# Exploring swaps in a minibinder against a SnoaL-like protein

The target is a SnoaL-like domain-containing protein from Lentilactobacillus.

Target sequence: MSEKEQTINQYFQLSDQASKSQAALHSIIELFADDAEIFGATGETCAGTKAITNFFTDFFNRNVKLKHLCHVFMADNHYKAEWAVSGQKKTGDLFALHGYDTYEFDSTNHIKYLKVTIAN

Starting binder: MEEKGSSGEERERFRRFLEMAKEIKEAVEKLQGEGDGEMSVDEKLDLLARIVMRIMRRYRKREEQQ

A model of the two together, with the target as the first chain:
């Protein structure tokens, strides 16, 4: 398993913890390059550590529990993940989503680009 | 949503995506409606994640065999 595949798998493992763990949230942020960009499923765009930190903080604060399954693969010269997530929002409502991530990494194995697409 | 000029294959693929989203929504509604007497929330979330992945893989296999 490549270092990049390991990083993606770590991201999903940490994502199951971050609603209940500030350490897990901080570890997720450390996977991203300082100048990284995230393109979210609803068109939101985040660039740089501050914006990315706010993005993940807001996301994990809305949810009390999350469970991810993922399959990391290569296509179109990019690392990608097909994922399923189930969760419980703070309102008590359950949800489940299916989606895809496309990743790019910098020379130090940090995520420099993440595009999230939800298949709804 | 209607797209003019789309091929029949593109419309059929979009329709299948809508069917997949409907299956996922129905699974969520069923488990949400059961309350927490029989299953904990953690157990429901584990089951839901596996159901979604199973549904996704079923649709992906159909695409690979086109």
């Amino acid at each position: 398993m490549s270092e990049k595949e390991q990083t993606i798998n770590q991201y999903f493992q940490l994502s199951d913890q971050a609603s209940k763990s500030q350490a897990a949230l901080h570890s997720i942020i450390e996977l991203f390059a300082d100048d990284a960009e995230i393109f979210g499923a609803t068109g939101e765009t985040c660039a740089g550590t501050k914006a990315i930190t706010n993005f993940f903080t807001d996301f994990f604060n809305r949810n009390v529990k999350l469970k991810h399954l993922c399959h990391v693969f290569m296509a179109d010269n990019h690392y990608k993940a097909e994922w399923a997530v189930s969760g419980q929002k703070k309102t008590g409502d359950l949800f489940a989503l299916h989606g895809y991530d496309t990743y790019e990494f910098d020379s130090t194995n940090h995520i420099k680009y993440l595009k999230v697409t939800i298949a709804n | 949503m209607e797209e003019k000029g789309s091929s029949g294959e593109e419309r059929e693929r979009f329709r299948r995506f809508l069917e997949m989203a409907k299956e996922i929504k129905e699974a969520v509604e069923k488990l949400q409606g059961e309350g927490d007497g029989e299953m904990s929330v953690d157990e429901k979330l584990d089951l839901l994640a596996r159901i979604v992945m199973r549904i996704m893989r079923r649709y992906r296999k159909r695409e690979e065999q086109q």

All structures and binding changes described here are computational predictions, not experimental observations.

## Step 1: p.Gln32Val/p.Val41Ser

Binder Gln32, in helix 1, hydrogen-bonds to the backbone of target Leu94, while Val41, in helix 2, rests against target Gln88. What happens with valine at 32 and serine at 41?

Prediction: The variant is far inferior by the score, and the starting design remains the current lead. No reliable bound arrangement emerges. Valine cannot make glutamine's side-chain hydrogen bond and serine offers less packing surface, so either swap could be responsible.

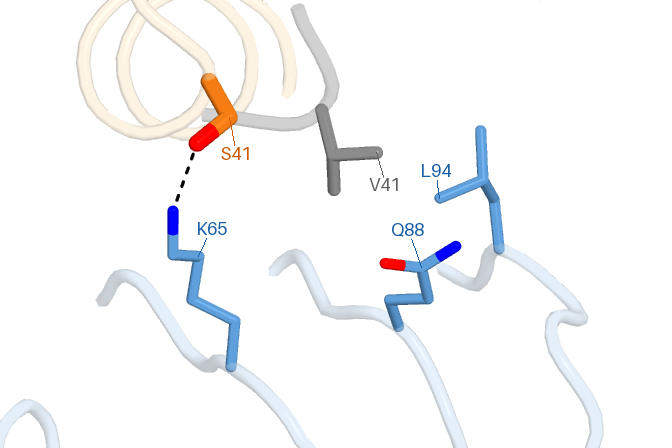
The p.Val41Ser swap, with the old side chain gray, the new one orange, and target Lys65, Gln88 and Leu94 blue. Dashes in these pictures mark polar contacts in a single prediction; a bond that most other predictions lack is treated as absent in the text.

## Step 2: p.Val52Pro/p.Met56Ile

In binder helix 2, Val52 meets target Ala84, and Met56 lies across target Glu82, Trp83 and His98. How do proline and isoleucine fare?

Prediction: They are predicted to impair binding severely, and the binder's placement becomes uncertain. Proline, which interrupts a helix's backbone hydrogen bonds, is the likelier cause.

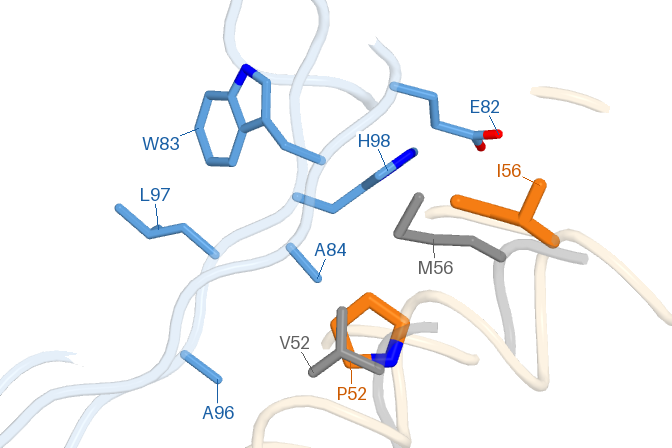
The p.Val52Pro/p.Met56Ile swaps near target Glu82, Trp83, Ala84 and His98.

## Step 3: p.Leu31Gly/p.Asp46Asn

Binder Leu31 in helix 1 grazes target Leu94, and Asp46 in helix 2 just reaches target Lys67 and Ser86. What follows from glycine and asparagine here?

Prediction: The result is inferior by the score, with no dependable model of the complex. Glycine may loosen helix 1, or removing a negative charge near target Lys67 may be costly.

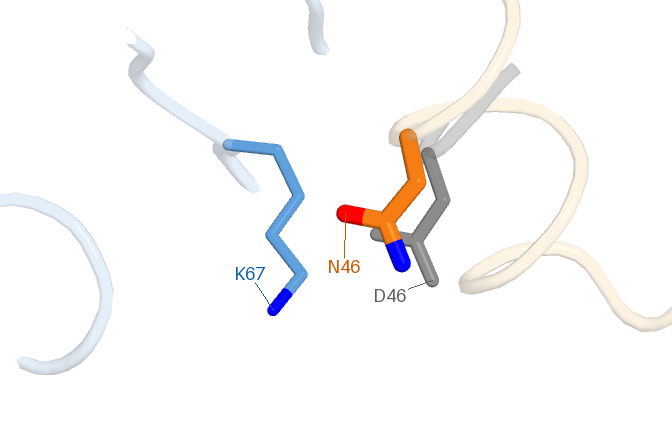
The p.Asp46Asn swap beside target Lys67.

## Step 4: p.Val28Trp/p.Met56Thr

Binder Val28, in helix 1, sits on the target strand at Leu94, Phe95 and Ala96. Met56 touches target Glu82, Trp83 and His98. What if the first grows and the second shrinks?

Prediction: Binding is predicted to be greatly impaired, and new contacts cannot be assigned. Tryptophan may be too bulky to fit between helix and strand, though this step does not separate the swaps.

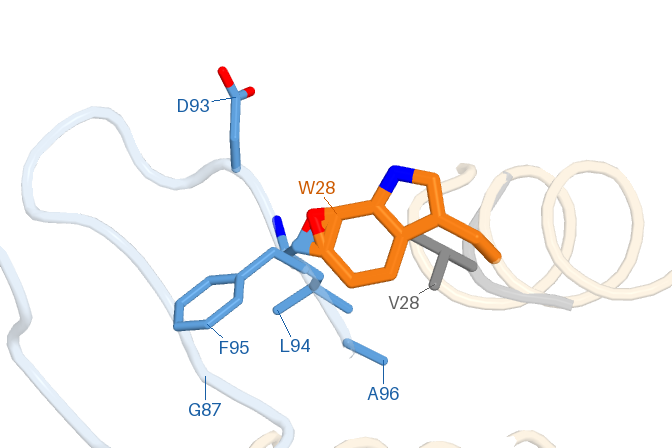
The p.Val28Trp swap with target Leu94, Phe95 and Ala96.

## Step 5: p.Val28Tyr/p.Arg60His

Tyrosine replaces binder Val28 against that same strand, and histidine replaces Arg60, which forms a salt bridge from helix 2 to target Glu82. How does this pair compare?

Prediction: It is far inferior by the score and yields no trustworthy placement. A large ring at 28 may again crowd the strand, while the shorter, mostly neutral histidine is unlikely to keep the salt bridge.

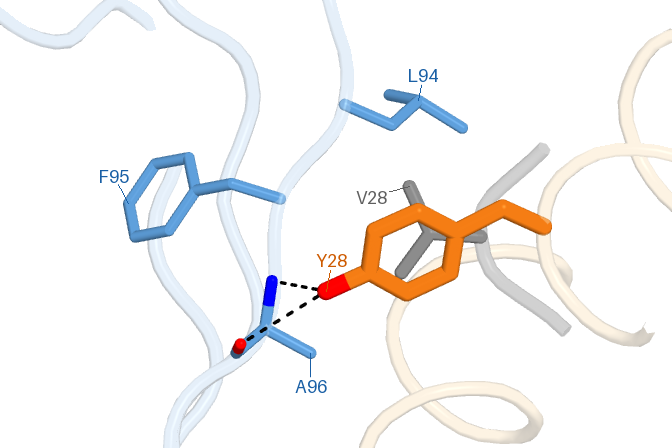
The p.Val28Tyr swap with target Leu94, Phe95 and Ala96.

## Step 6: p.Arg54Ala/p.Arg57His

In binder helix 2, Arg54 has no lasting target contact and Arg57 only brushes target His71. What comes of changing them to alanine and histidine?

Prediction: The pair is predicted to improve binding, and this design becomes the current lead. Ala54 stays clear of the target, His57 hydrogen-bonds to target Glu82, and binder Arg60 gains a hydrogen bond to target Tyr100. These bonds may outweigh binder Met56 losing target Trp83, but neither swap can be credited alone.

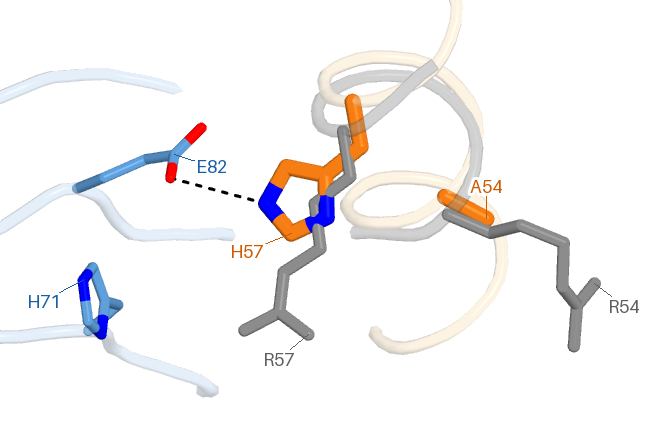
The p.Arg54Ala/p.Arg57His swaps with target His71 and Glu82.

## Step 7: p.Leu31Ile/p.Leu45Tyr/p.Arg60Lys

Binder Leu31 skims target Leu94. Leu45, in helix 2, nestles against target Lys65, Ser86 and Gly87, with a backbone hydrogen bond to Ser86. Binder Arg60 engages target Glu82 and Tyr100. How do isoleucine, tyrosine and lysine do?

Prediction: By the score, the variant is far inferior to the current lead. Its position on the target is unresolved. Tyrosine may overfill leucine's space, and lysine keeps arginine's charge but may not reach both partners.

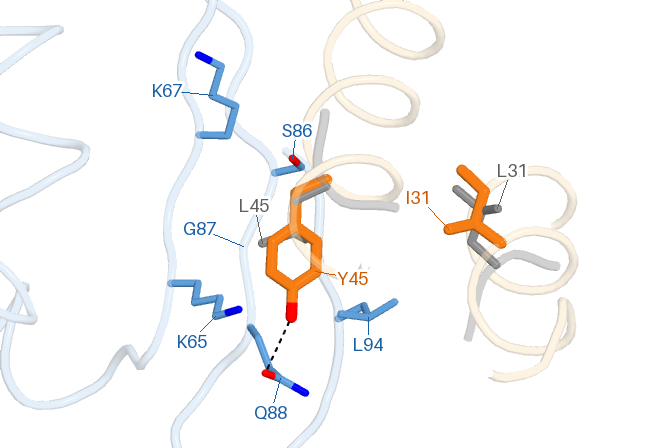
The p.Leu31Ile/p.Leu45Tyr swaps among target Lys65, Ser86, Gly87 and Leu94.

## Step 8: p.Arg50Met/p.Met56Thr

In helix 2 of the current lead, Arg50 leans on target Leu69, and Met56 on target His98 and Tyr100. What do methionine at 50 and threonine at 56 change?

Prediction: The designs are about level by the score, so the swaps are not kept. Met50 still meets target Leu69, Thr56 retains only target His98, and binder Leu45 adds target Lys67. This tolerance of Thr56 points toward Trp28 as the problem in step 4.

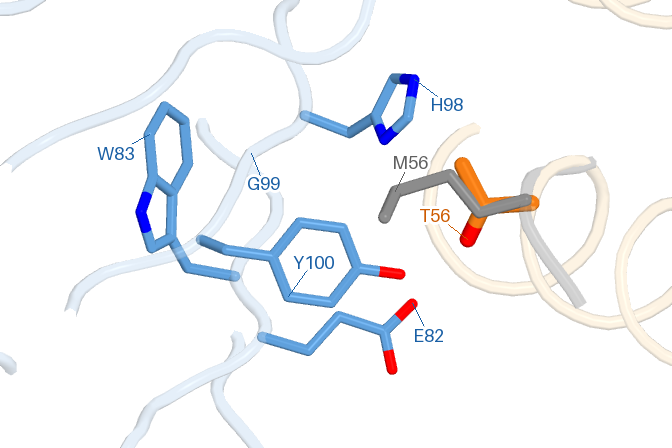
The p.Met56Thr swap near target Glu82, His98 and Tyr100.

## Step 9: p.Val28Thr/p.Met56Val

Binder Val28 now contacts target Leu94 and Phe95, while Met56 spans target His98 and Tyr100. What is the effect of threonine at 28 and valine at 56?

Prediction: This design is superior by the score and takes over as the current lead. Thr28 keeps both contacts and Val56 keeps target His98, while binder Asp42 loses its packing against target Lys65. Threonine's valine-like shape probably preserves the fit, but the contacts do not explain the gain.

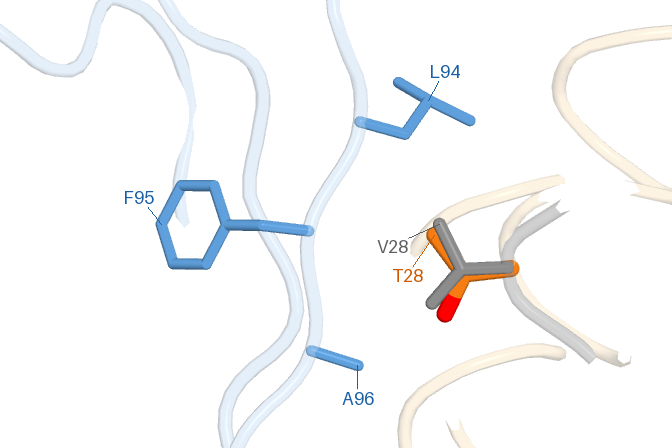
The p.Val28Thr swap against target Leu94, Phe95 and Ala96.

## Step 10: p.Val41Asn/p.Arg50Leu

Binder Val41 lies against target Lys65 and Gln88, and Arg50 against target Leu69. Where do asparagine and leucine take the design?

Prediction: They are predicted to impair binding sharply. Leu50 maintains its contact, but Asn41 hardly reaches target Gln88. Binder Asp42 gains a salt bridge to target Lys67, and binder Phe17 loses its packing on target Ala119. As with serine in step 1, a polar residue at 41 may sacrifice useful nonpolar contact.

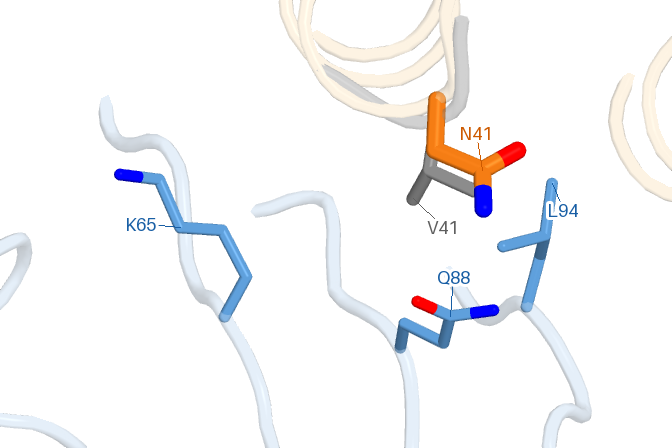
The p.Val41Asn swap near target Lys65, Gln88 and Leu94.

## Step 11: p.Ala21Met/p.Gln32Leu/p.Asp42Arg

Binder Ala21 in helix 1 grazes target Asn120, Gln32 bonds to the target's Leu94 backbone, and Asp42 in helix 2 pairs with target Lys65. What results from methionine, leucine and arginine?

Prediction: The trio is far inferior by the score, leaving no credible bound model. Leucine lacks glutamine's amide, arginine may repel target Lys65, and methionine adds bulk. Any of these could contribute.

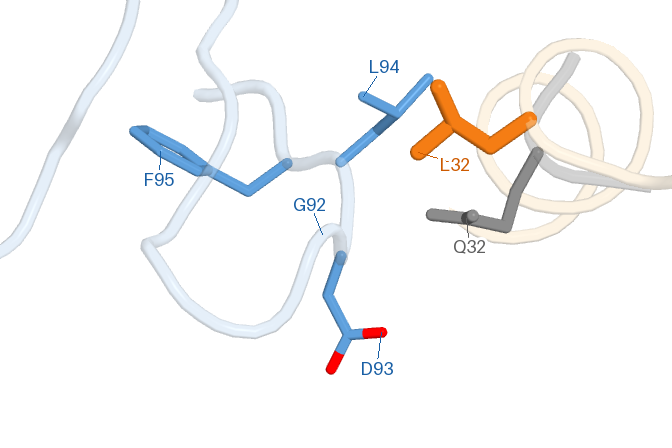
The p.Gln32Leu swap, with the variant overlaid on the earlier design's pose, near target Gly92, Asp93 and Leu94.

## Step 12: p.Met20Leu/p.Ala21Ser

In binder helix 1, Met20 lightly touches target loop residues Ala119 and Asn120, and Ala21 skims the latter. How do leucine and serine compare?

Prediction: Modelled binding is essentially unchanged, and the current lead stays. Leu20 grazes target Ala119 while Ser21 settles against target Asn120, suggesting that this edge accepts modest changes.

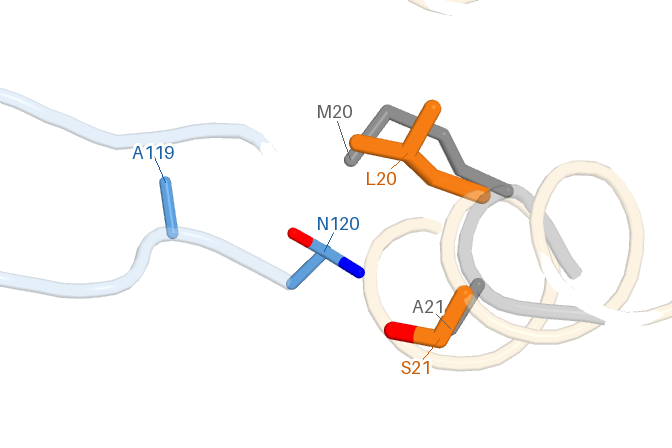
The p.Met20Leu/p.Ala21Ser swaps beside target Ala119 and Asn120.

## Step 13: p.Gln32His/p.Met53Ile

Binder Gln32 packs against and hydrogen-bonds to target Leu94. Met53, in helix 2, covers target Leu69, Glu82, Trp83 and Ala84. What happens with histidine and isoleucine?

Prediction: The swaps are predicted to impair binding heavily, and the complex is too uncertain to interpret. Histidine may miss glutamine's bonding geometry, and branched isoleucine may lack methionine's flexible reach.

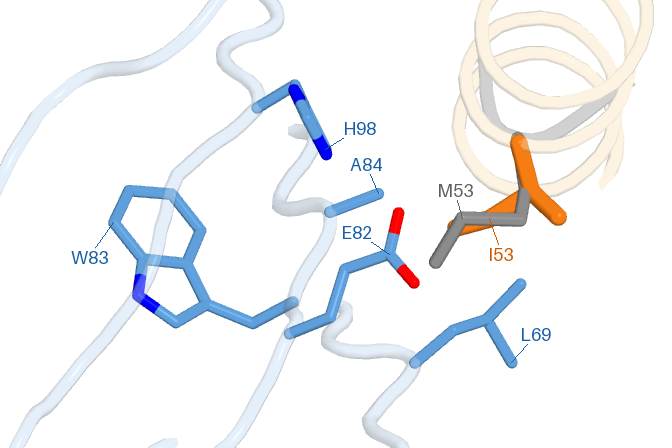
The p.Met53Ile swap over target Leu69, Glu82, Trp83 and Ala84.

## Step 14: p.Phe17Tyr/p.Met20His/p.Gln32Pro

Along binder helix 1, Phe17 rests on target Ala119 and Asn120, Met20 brushes both, and Gln32 bonds to target Leu94. How do tyrosine, histidine and proline fare?

Prediction: Together they are far inferior by the score. Tyr17 and His20 make only glancing contact with the target loop, and Pro32 has no stable partner. Losing the Gln32 bond and distorting the helix are plausible causes.

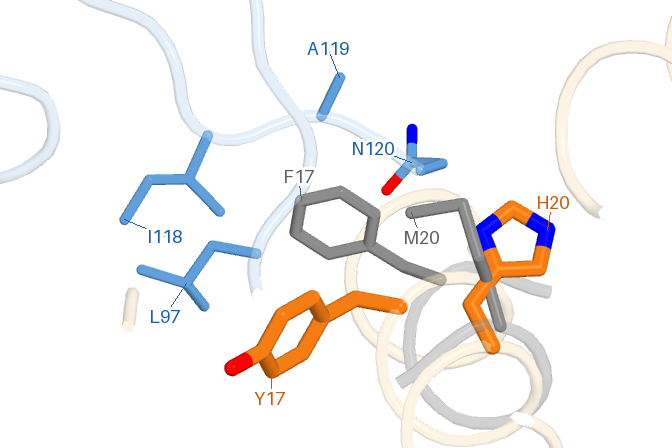
The p.Phe17Tyr/p.Met20His swaps, with the old binder overlaid on the new pose, near target Ala119 and Asn120.

## Step 15: p.Glu3Ala/p.Phe17His/p.Glu34Ile

Binder loop residues Glu3 and Glu34 make no persistent target contact, while Phe17 meets target Ala119 and Asn120. What follows from alanine at 3, histidine at 17 and isoleucine at 34?

Prediction: These swaps are predicted to improve binding, and all enter the current lead. His17 preserves the packing and adds a hydrogen bond to the backbone of target Ala119. Ala3 and Ile34 remain unengaged. The new bond is a likely contributor, although removing two negative charges could also matter.

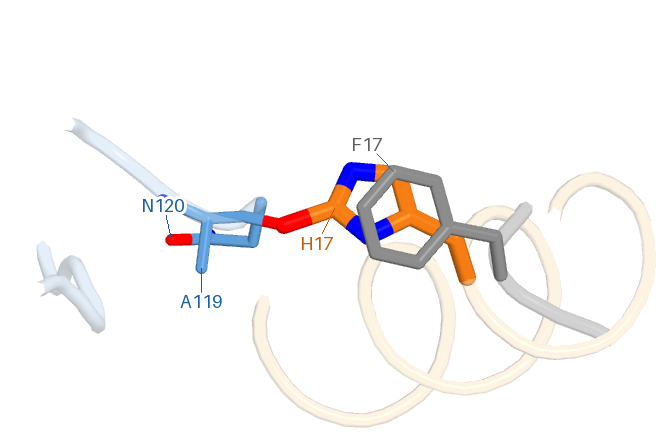
The p.Phe17His swap beside target Ala119 and Asn120.

## Step 16: p.His17Phe/p.Thr28Trp

Binder His17 bonds to target Ala119 and touches Asn120, while binder Thr28 sits on target Leu94 and Phe95. What do phenylalanine and tryptophan bring?

Prediction: The variant is far inferior by the score and cannot be placed reliably. Phenylalanine gives up the hydrogen bond, but earlier leads accommodated it, so crowding by Trp28 is the stronger suspect.

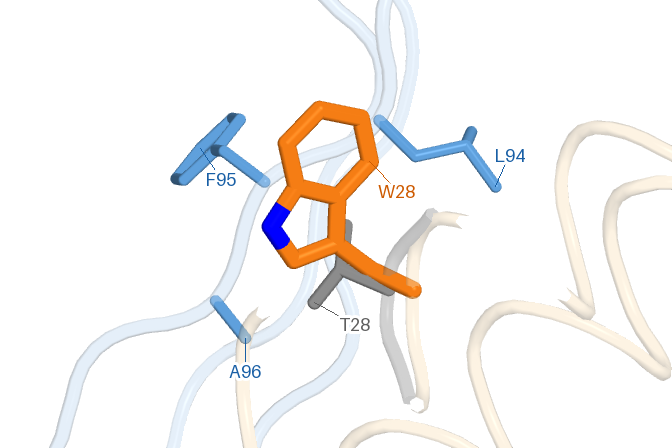
The p.Thr28Trp swap against target Leu94, Phe95 and Ala96.

## What this target wants from a binder

The best design comes from step 15 and carries p.Glu3Ala/p.Phe17His/p.Val28Thr/p.Glu34Ile/p.Arg54Ala/p.Met56Val/p.Arg57His. It is far superior to the start by the score, with a confidently predicted interface.

Final binder: MEAKGSSGEERERFRRHLEMAKEIKEATEKLQGIGDGEMSVDEKLDLLARIVMAIVHRYRKREEQQ

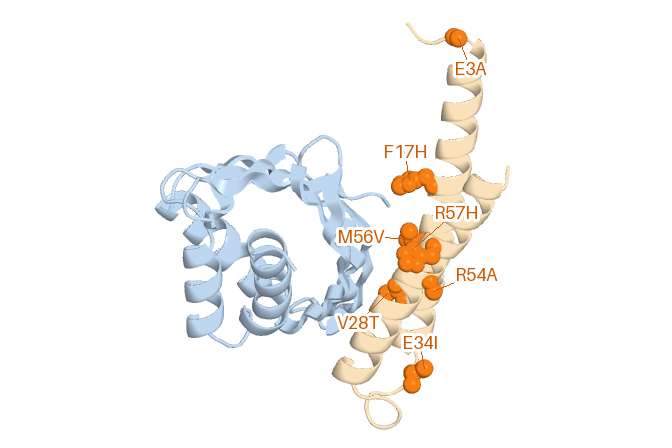
The whole final complex, with the target pale blue, the binder pale orange, and side chains that differ from the start as orange spheres.

The predictions favor two helices laying nonpolar side chains across the target's strands. Binder Ile24, Val41, Leu45, Leu48, Ala49, Val52 and Met53 supply much of this surface. Compact residues suffice at 28, against target Leu94 and Phe95, and at 56, against target His98.

Around that surface, they favor well-placed polar groups: binder His17 bonding to the target's Ala119 backbone, Gln32 to its Gly92 and Leu94 backbone, Asp42 to its Lys65, and Arg60 to its Glu82 and Tyr100.

They disfavor large aromatics at binder positions 28 and 45, polar residues at 41, charge reversal at 42, proline or glycine within the helices, and replacement of Gln32 or Arg60. Because the swaps always came in groups, these preferences are inferences, best supported where the pattern recurs, as at 28 and 32.